Designing a minibinder against DNA-3-methyladenine glycosylase II

Our target is DNA-3-methyladenine glycosylase II from Bacillaceae, a repair enzyme that removes alkylated bases from DNA. The site is a patch of helices and loops where arginines and lysines lie among polar and hydrophobic side chains.

Here is the target sequence: MYNETIILNVENDQAIYQLIKNDTQLGKLIAIIGDLTITLSSDPFRSLVKTIIDQQLSVKAAGTINNRVEELMCGNVTPYALSISSDESLRNAGVSYRKISYIRDLVDKVLKGDLNFEEMNQLHNKEVVAMLTNVKGIGKWSAEMFLIFSLGRTNVLSLDDVGLQRAAKWLYGGEEGKELLKSKADLWTPHYTIASLYLWEAVNRDLVIEFENIDMT

And here is our starting binder, 90 residues long: MTEREKVLKVIELMKPYATEEEAEEAKFFVRNQVELGPFDLLEMVYDVMLGDRASEEMLEKFEKALREVFPDDEVDEIMKRLREINERSR

Predicted starting complex, target first:
């Protein structure tokens, strides 16, 4: 399966232009970071399986387990392939019993048609979140990440995301929390996702740790 | 003690807060996940034994068990990782 890579070009992207126009502080951050690349998963089912496996694990531990599941499935991580796999084989790959039960629930809902990824593209963000959170082990945060990185939705703001809250405090000052993010929502809409990507990049590059605030960069 | 023996000791200390099945599953992963270091194994142990009951109270109990087995600086590092993971997944 081929992932899609999208380049957010600061000089040519109209959404970035609007963000800079409406939010001076975010504009400073965008100027420092420059162009961003986002990679969208082309396989929404595989993305949800990965989401379940990744829970409560670091990137390294989760990566090792995901690679073993891919090898076990011979690169065909599909609802059917998982439905006929044994619990023992998934356990040997490093998937806990709890996560196996979540994967079984996901597979059942896909095979029964309760989750239909083609129809999902026609749904609003709230409807997608409601649909996904019916799956055991998938919460609101995970559904919001799926909207961004699997469905490519452009106006998603995960208010409870700690990385966004930390970056916002670093960028704007004030008290850390979702209320600070909410206070900026009118400046960012309908481009919440790009604003979020830049805030996450400030965290990913350790700007938030290395500098007391953006003006010290 | 080896790093894996230290992790197995943490599992024993955490048994009062988990089922026998959860403790045995945690031991299974420690014995069979040869590519993972002790901090990654501790993440799996926490996930398997206490993940559904994740709370500040359970993190404090896990921290106490860690401090009986690991040096304080290593415990501080693993507890930082666990708190960050919990904050992202909520």
């Amino acid at each position: 399966m081929y992932n899609e890579t999208i380049i957010l070009n600061v000089e040519n992207d109209q959404a970035i232009y609007q963000l800079i126009k409406n939010d001076t502080q975010l504009g400073k951050l965008i100027a420092i970071i420059g162009d961003l690349t986002i990679t969208l998963s082309s396989d929404p089912f595989r993305s949800l399986v990965k989401t379940i496996i990744d829970q409560q694990l670091s990137v390294k531990a989760a990566g090792t387990i995901n690679n073993r599941v891919e090898e076990l499935m011979c690169g065909n991580v599909t609802p059917y392939a998982l439905s006929i796999s044994s619990d023992e084989s998934l356990r040997n790959a490093g998937v806990s019993y709890r996560k196996i039960s979540y994967i079984r629930d996901l597979v059942d809902k896909v095979l029964k048609g309760d989750l239909n990824f083609e129809e999902m593209n026609q749904l609003h963000n709230k409807e997608v979140v409601a649909m996904l959170t019916n799956v055991k082990g998938i919460g609101k945060w995970s559904a919001e990440m799926f909207l961004i990185f699997s469905l490519g939705r452009t106006n998603v703001l995960s208010l409870d995301d700690v990385g966004l809250q930390r970056a916002a405090k670093w960028l704007y000052g004030g008290e850390e929390g979702k209320e600070l993010l909410k206070s900026k929502a009118d400046l960012w809409t309908p481009h919440y996702t790009i604003a979020s990507l830049y805030l996450w990049e400030a965290v990913n590059r350790d700007l938030v740790i290395e500098f007391e605030n953006i003006d010290m960069t | 003690m080896t790093e894996r023996e230290k992790v197995l000791k943490v599992i024993e200390l955490m048994k009062p807060y988990a089922t026998e099945e959860e403790a045995e599953e945690a031991k299974f992963f420690v014995r069979n996940q040869v590519e993972l270091g002790p901090f990654d194994l501790l993440e799996m142990v926490y996930d398997v034994m206490l993940g559904d009951r994740a709370s500040e109270e359970m993190l404090e109990k896990f921290e106490k068990a860690l401090r009986e087995v690991f040096p304080d600086d290593e415990v501080d590092e693993i507890m930082k990782r666990l708190r960050e993971i919990n904050e992202r997944s909520r």

All the structures here are computed, so every effect on binding is a prediction rather than a measurement. We compare each design with the best so far, which we'll call the working design.

We begin with S89N, in the binder's fifth helix. After this mutation, predicted affinity is about level with the start. The serine only grazes target W141. The larger asparagine also reaches target D54, Q56 and L57, but just as lightly, which may be why so little changes. We keep the serine.

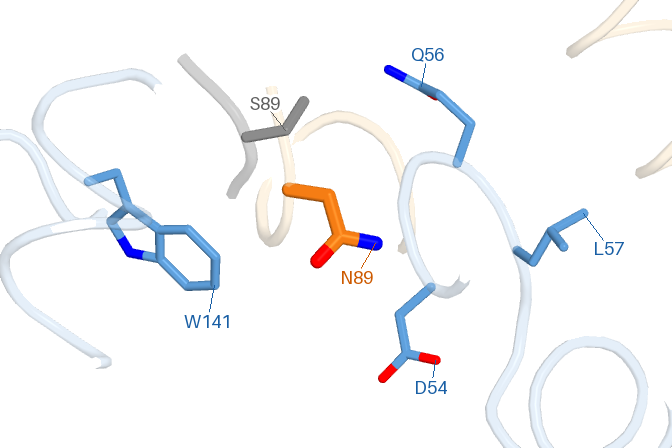
S89N is shown with the old side chain in gray, the new one in orange, and target D54, Q56, L57 and W141 in blue. These views use one predicted model apiece and draw its polar contacts as dashes; only those that persist from model to model count as bonds in the text.

Next come E25F in the second helix and L36W in the following loop. For binding, the pair is predicted to be very harmful. Binder E25 normally forms a salt bridge with target R91, rests against S96 and Y97, and hydrogen-bonds to the Y97 backbone, while binder L36 lies against target T64. Phenylalanine cannot supply those polar bonds, but this variant cannot be placed reliably on the target, so its contacts are unknown.

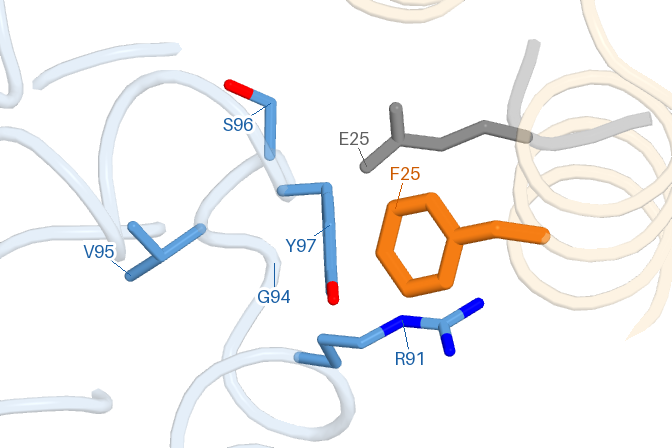
E25F is shown beside target R91, S96 and Y97.

If we combine E25I with R90Y, at the binder's C-terminus, we expect weaker binding. Isoleucine removes the carboxylate that pairs with target R91, and tyrosine replaces an arginine that just brushes target Q56 and W141. Again the placement is uncertain, so the missing carboxylate is only a suspect.

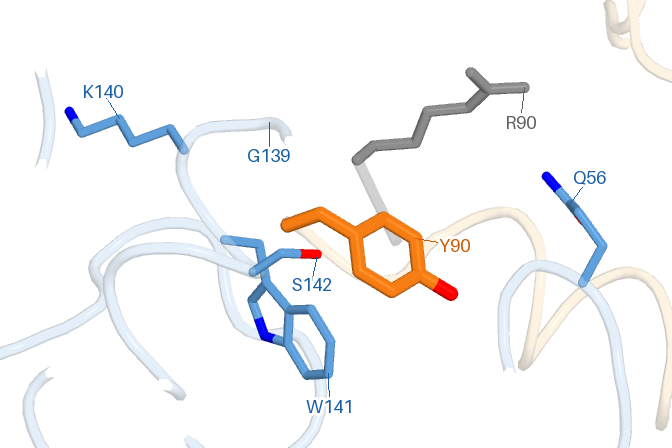
R90Y is shown near target Q56, K140 and W141, with the variant laid onto the earlier design's pose.

Now take F29D, in the second helix. After this mutation, the binder shows a predicted gain in affinity. The phenylalanine lies across target G94, V95 and S96, whereas the aspartate forms a salt bridge with target R91. Elsewhere, binder R88 settles against target W141. Another acid beside R91 seems to be worth more than the ring's packing, and this becomes our working design.

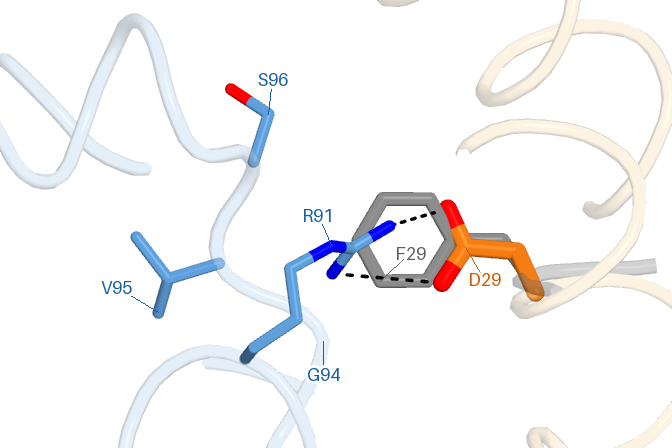
F29D is shown with target R91, G94, V95 and S96.

The next design pairs D29G with E43D, in the third helix. The computed effect on binding is harmful. Glycine gives up the salt bridge to target R91. Binder D43 keeps a hydrogen bond to the backbone of target S58 and meets L57, but loses the glutamate's other S58 contacts. Binder M44 and D47 also lose their packing against target I65 and Q56, respectively. Either mutation could be responsible, and we keep neither.

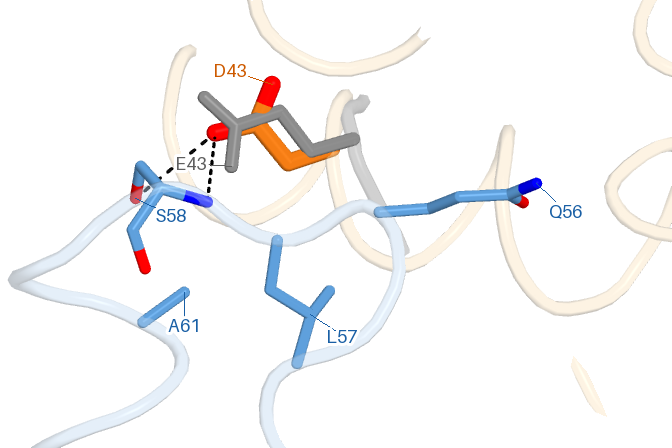
E43D is shown beside target L57 and S58.

If we make Q33M, in the loop after the second helix, together with M44L in the third, the binder is predicted to bind more strongly. The glutamine's hydrogen bond to target R68 gives way to methionine packing against T64, I65 and R68. Position 44, which had rested on target I65, now only skims it and L57. A flexible nonpolar side chain at 33 plausibly suits this patch, though we cannot separate the two effects. Both mutations join F29D in the working design.

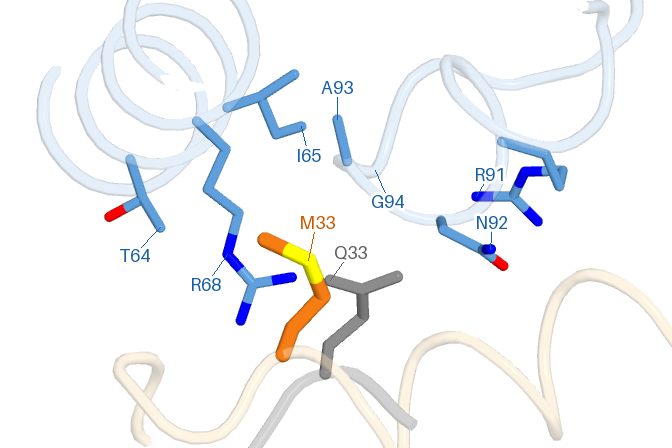
Q33M is shown with target residues including T64, I65 and R68.

After D29Q and R90L, modelled affinity falls far below that of the working design. The neutral glutamine touches target G94 instead of pairing with R91, and binder E25 loses its hydrogen bond to the backbone of target Y97. Position 90 loses a backbone hydrogen bond to target W141. The result fits a need for negative charge at 29, although the leucine may contribute.

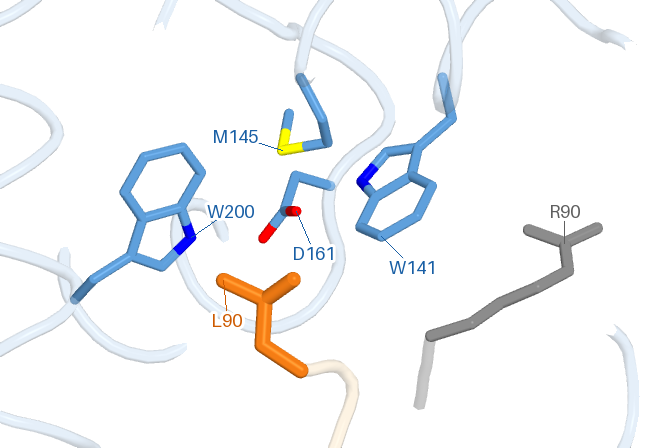
R90L is shown near target W141, M145, D161 and W200, with the old binder laid onto the new pose.

Now consider E25W with G51H, in the loop after the third helix. Together they are predicted to hurt binding. Tryptophan still lies against target R91 and Y97, but without the glutamate's salt bridge or hydrogen bonds. Histidine contacts target Q56 and R98, while the backbone hydrogen bond from position 51 to Q56 disappears. Both positions trade polar bonds for bulk, apparently a poor exchange overall.

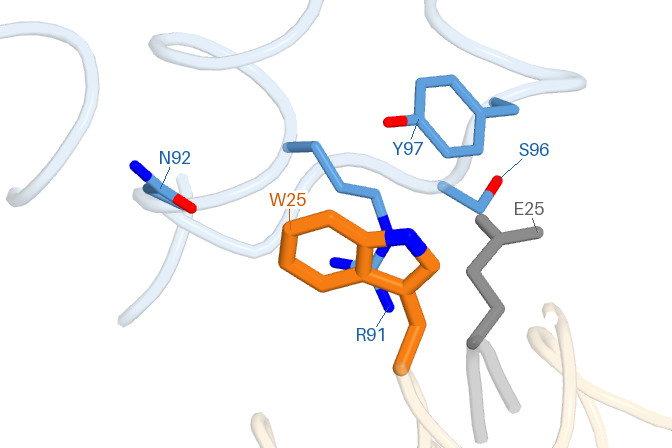
E25W is shown with target R91, N92, S96 and Y97.

If we make V48M alone, in the third helix, we expect much weaker binding. Methionine presses against target S96, which valine hardly reaches. But binder E25 loses its own contact with S96, binder F28 leaves target R91, and binder R90 loses its bond to target W141. The longer side chain may crowd its neighbours out of position.

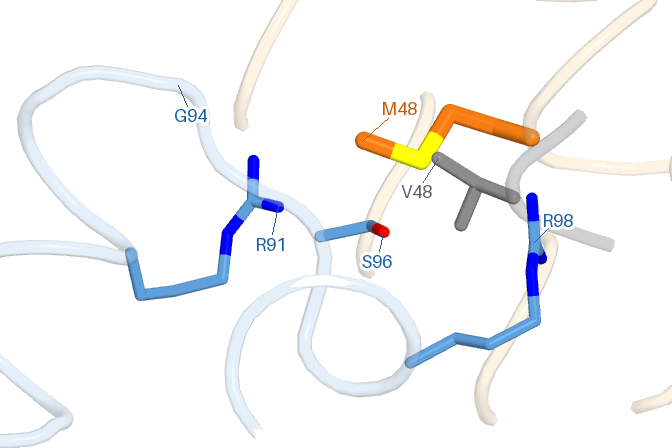
V48M is shown among target R91, G94, S96 and R98.

After E25K, a charge reversal, the binder shows a large predicted loss in affinity. Lysine still lies along target R91 and Y97, but the salt bridge and hydrogen bonds are gone, and a positive charge now sits beside an arginine. New contacts from binder E21 to target Y97 do not compensate. Because this mutation comes alone, it is direct evidence that the glutamate matters.

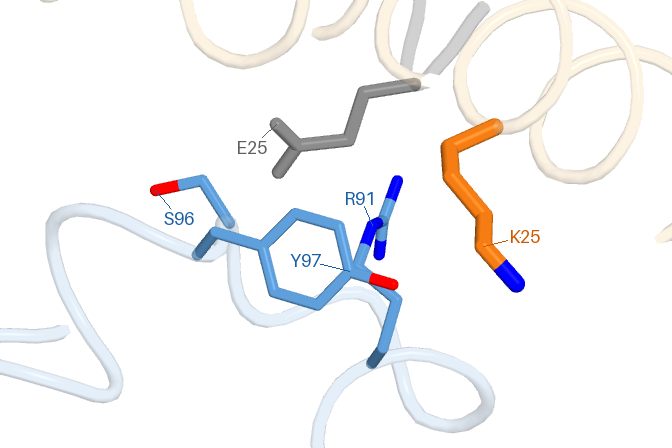
E25K is shown beside target R91, S96 and Y97.

Next are F28Y in the second helix and E35D in the following loop. For binding, the modelled effect is unfavorable. Tyrosine hydrogen-bonds to target N92 in place of phenylalanine's packing against R91 and N92. Aspartate keeps the salt bridge to target R68 but no longer rests on T64. Lost packing at either position could explain this, and the working design stands.

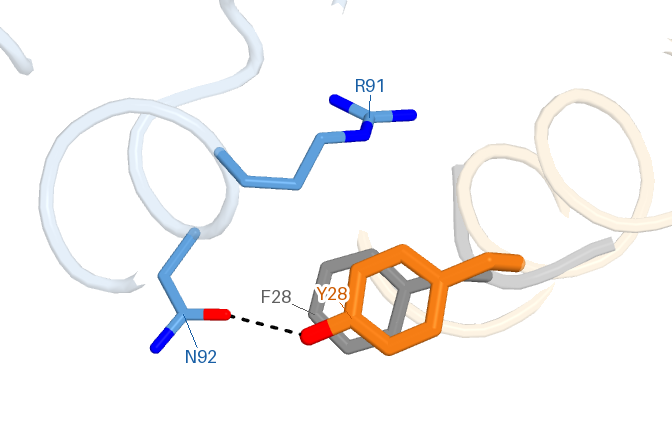
F28Y is shown with target R91 and N92.

If we introduce E43T, in the third helix, the binder is predicted to bind far more strongly. The glutamate hydrogen-bonds to target S58. Threonine bonds to that residue's backbone and nestles against both L57 and S58. Around it, binder F39 meets target S58, binder I85 meets target L57, and binder E35 gains a backbone hydrogen bond with target K60, although binder R90 loses its bond to target W141. A compact, uncharged side chain with both a hydroxyl and a methyl probably lets the helix sit more snugly on this loop. We carry E43T forward.

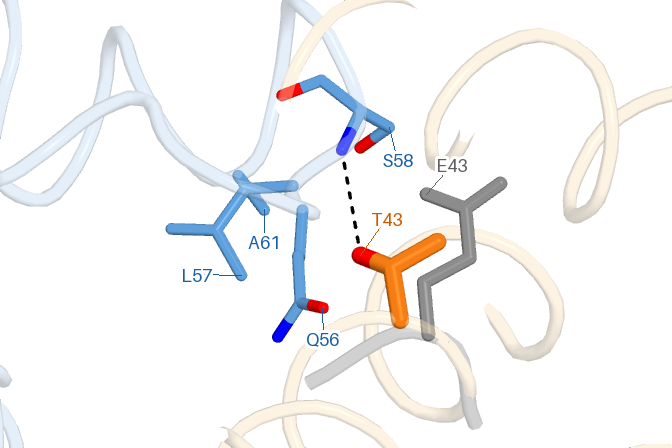
E43T is shown with target Q56, L57, S58 and A61.

After N32E, at the end of the second helix, computed affinity roughly matches the working design. Both residues make the same backbone hydrogen bond with target R68, so the side chain seems to matter little. We keep the asparagine.

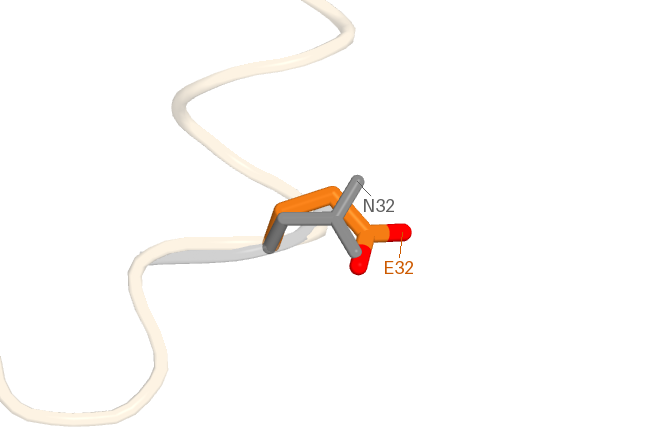
N32E is shown with no target residue close enough to be drawn.

Now we take E35D by itself. Its predicted effect on binding is negligible. Aspartate retains the backbone hydrogen bond with target K60, while dropping the T64 contact and the R68 salt bridge, so those look dispensable here. This casts suspicion on F28Y in the earlier pair, though the working design has changed since then.

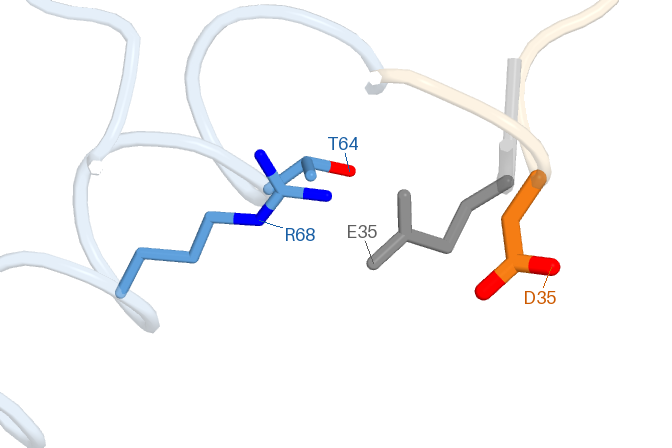
E35D is shown beside target T64 and R68.

If we combine E35D with L44M, the binder should, by prediction, bind about as strongly as the working design. Aspartate again keeps only the bond with target K60, and the restored methionine moves position 44's contact from target L57 to I65. Either hydrophobic residue seems to serve, which hints that Q33M drove the earlier gain without proving it. We adopt neither mutation.

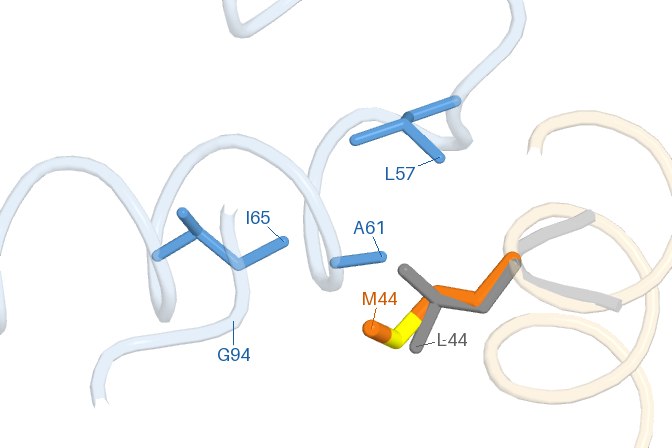
L44M is shown with target L57, A61, I65 and G94.

After L50P, in the third helix, predicted affinity drops sharply. The leucine has no consistent contact with the target, and proline only brushes target R98. Yet binder M33 loses its packing against target I65, and binder E35 and D47 lose hydrogen bonds with target K60 and Q56, respectively. Proline lacks the backbone amide hydrogen that a helix uses, so it probably distorts the scaffold holding those residues.

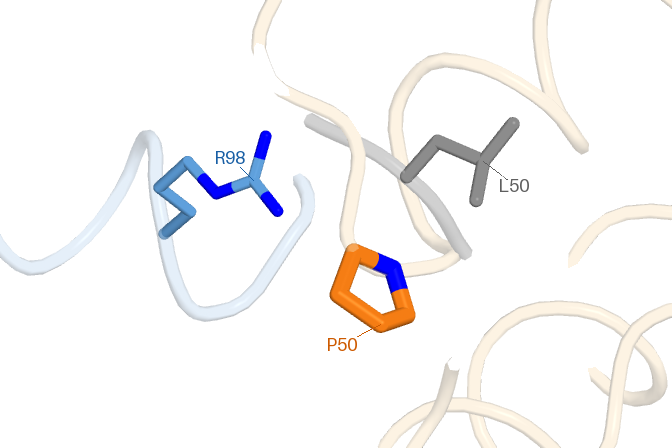
L50P is shown near target R98.

The best design overall carries F29D, Q33M, E43T and M44L, and is predicted to bind far better than the start, with a confidently modelled interface.

Here is its sequence: MTEREKVLKVIELMKPYATEEEAEEAKFDVRNMVELGPFDLLTLVYDVMLGDRASEEMLEKFEKALREVFPDDEVDEIMKRLREINERSR

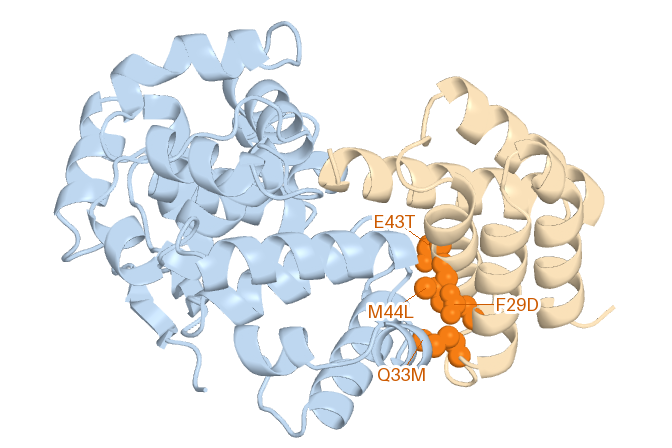
The whole final complex is shown with the target in pale blue, the binder in pale orange, and side chains that differ from the start as orange spheres.

So what does this target want? The predictions favor acids facing target R91: a glutamate at binder position 25, which also reaches the backbone of target Y97, and an aspartate at 29. They favor threonine at 43 against target L57 and S58, and probably methionine at 33 against target T64, I65 and R68, with phenylalanine kept at 28 and either leucine or methionine at 44. Binder D47 pairs with target R98 and K99, and binder I85 covers target Q56 to S58, though neither is varied here. The substitutions tried at binder positions 32, 35 and 89 appear to matter little. The predictions argue against removing the acids at 25 and 29, lengthening position 48 to methionine, or putting proline into the helix at 50.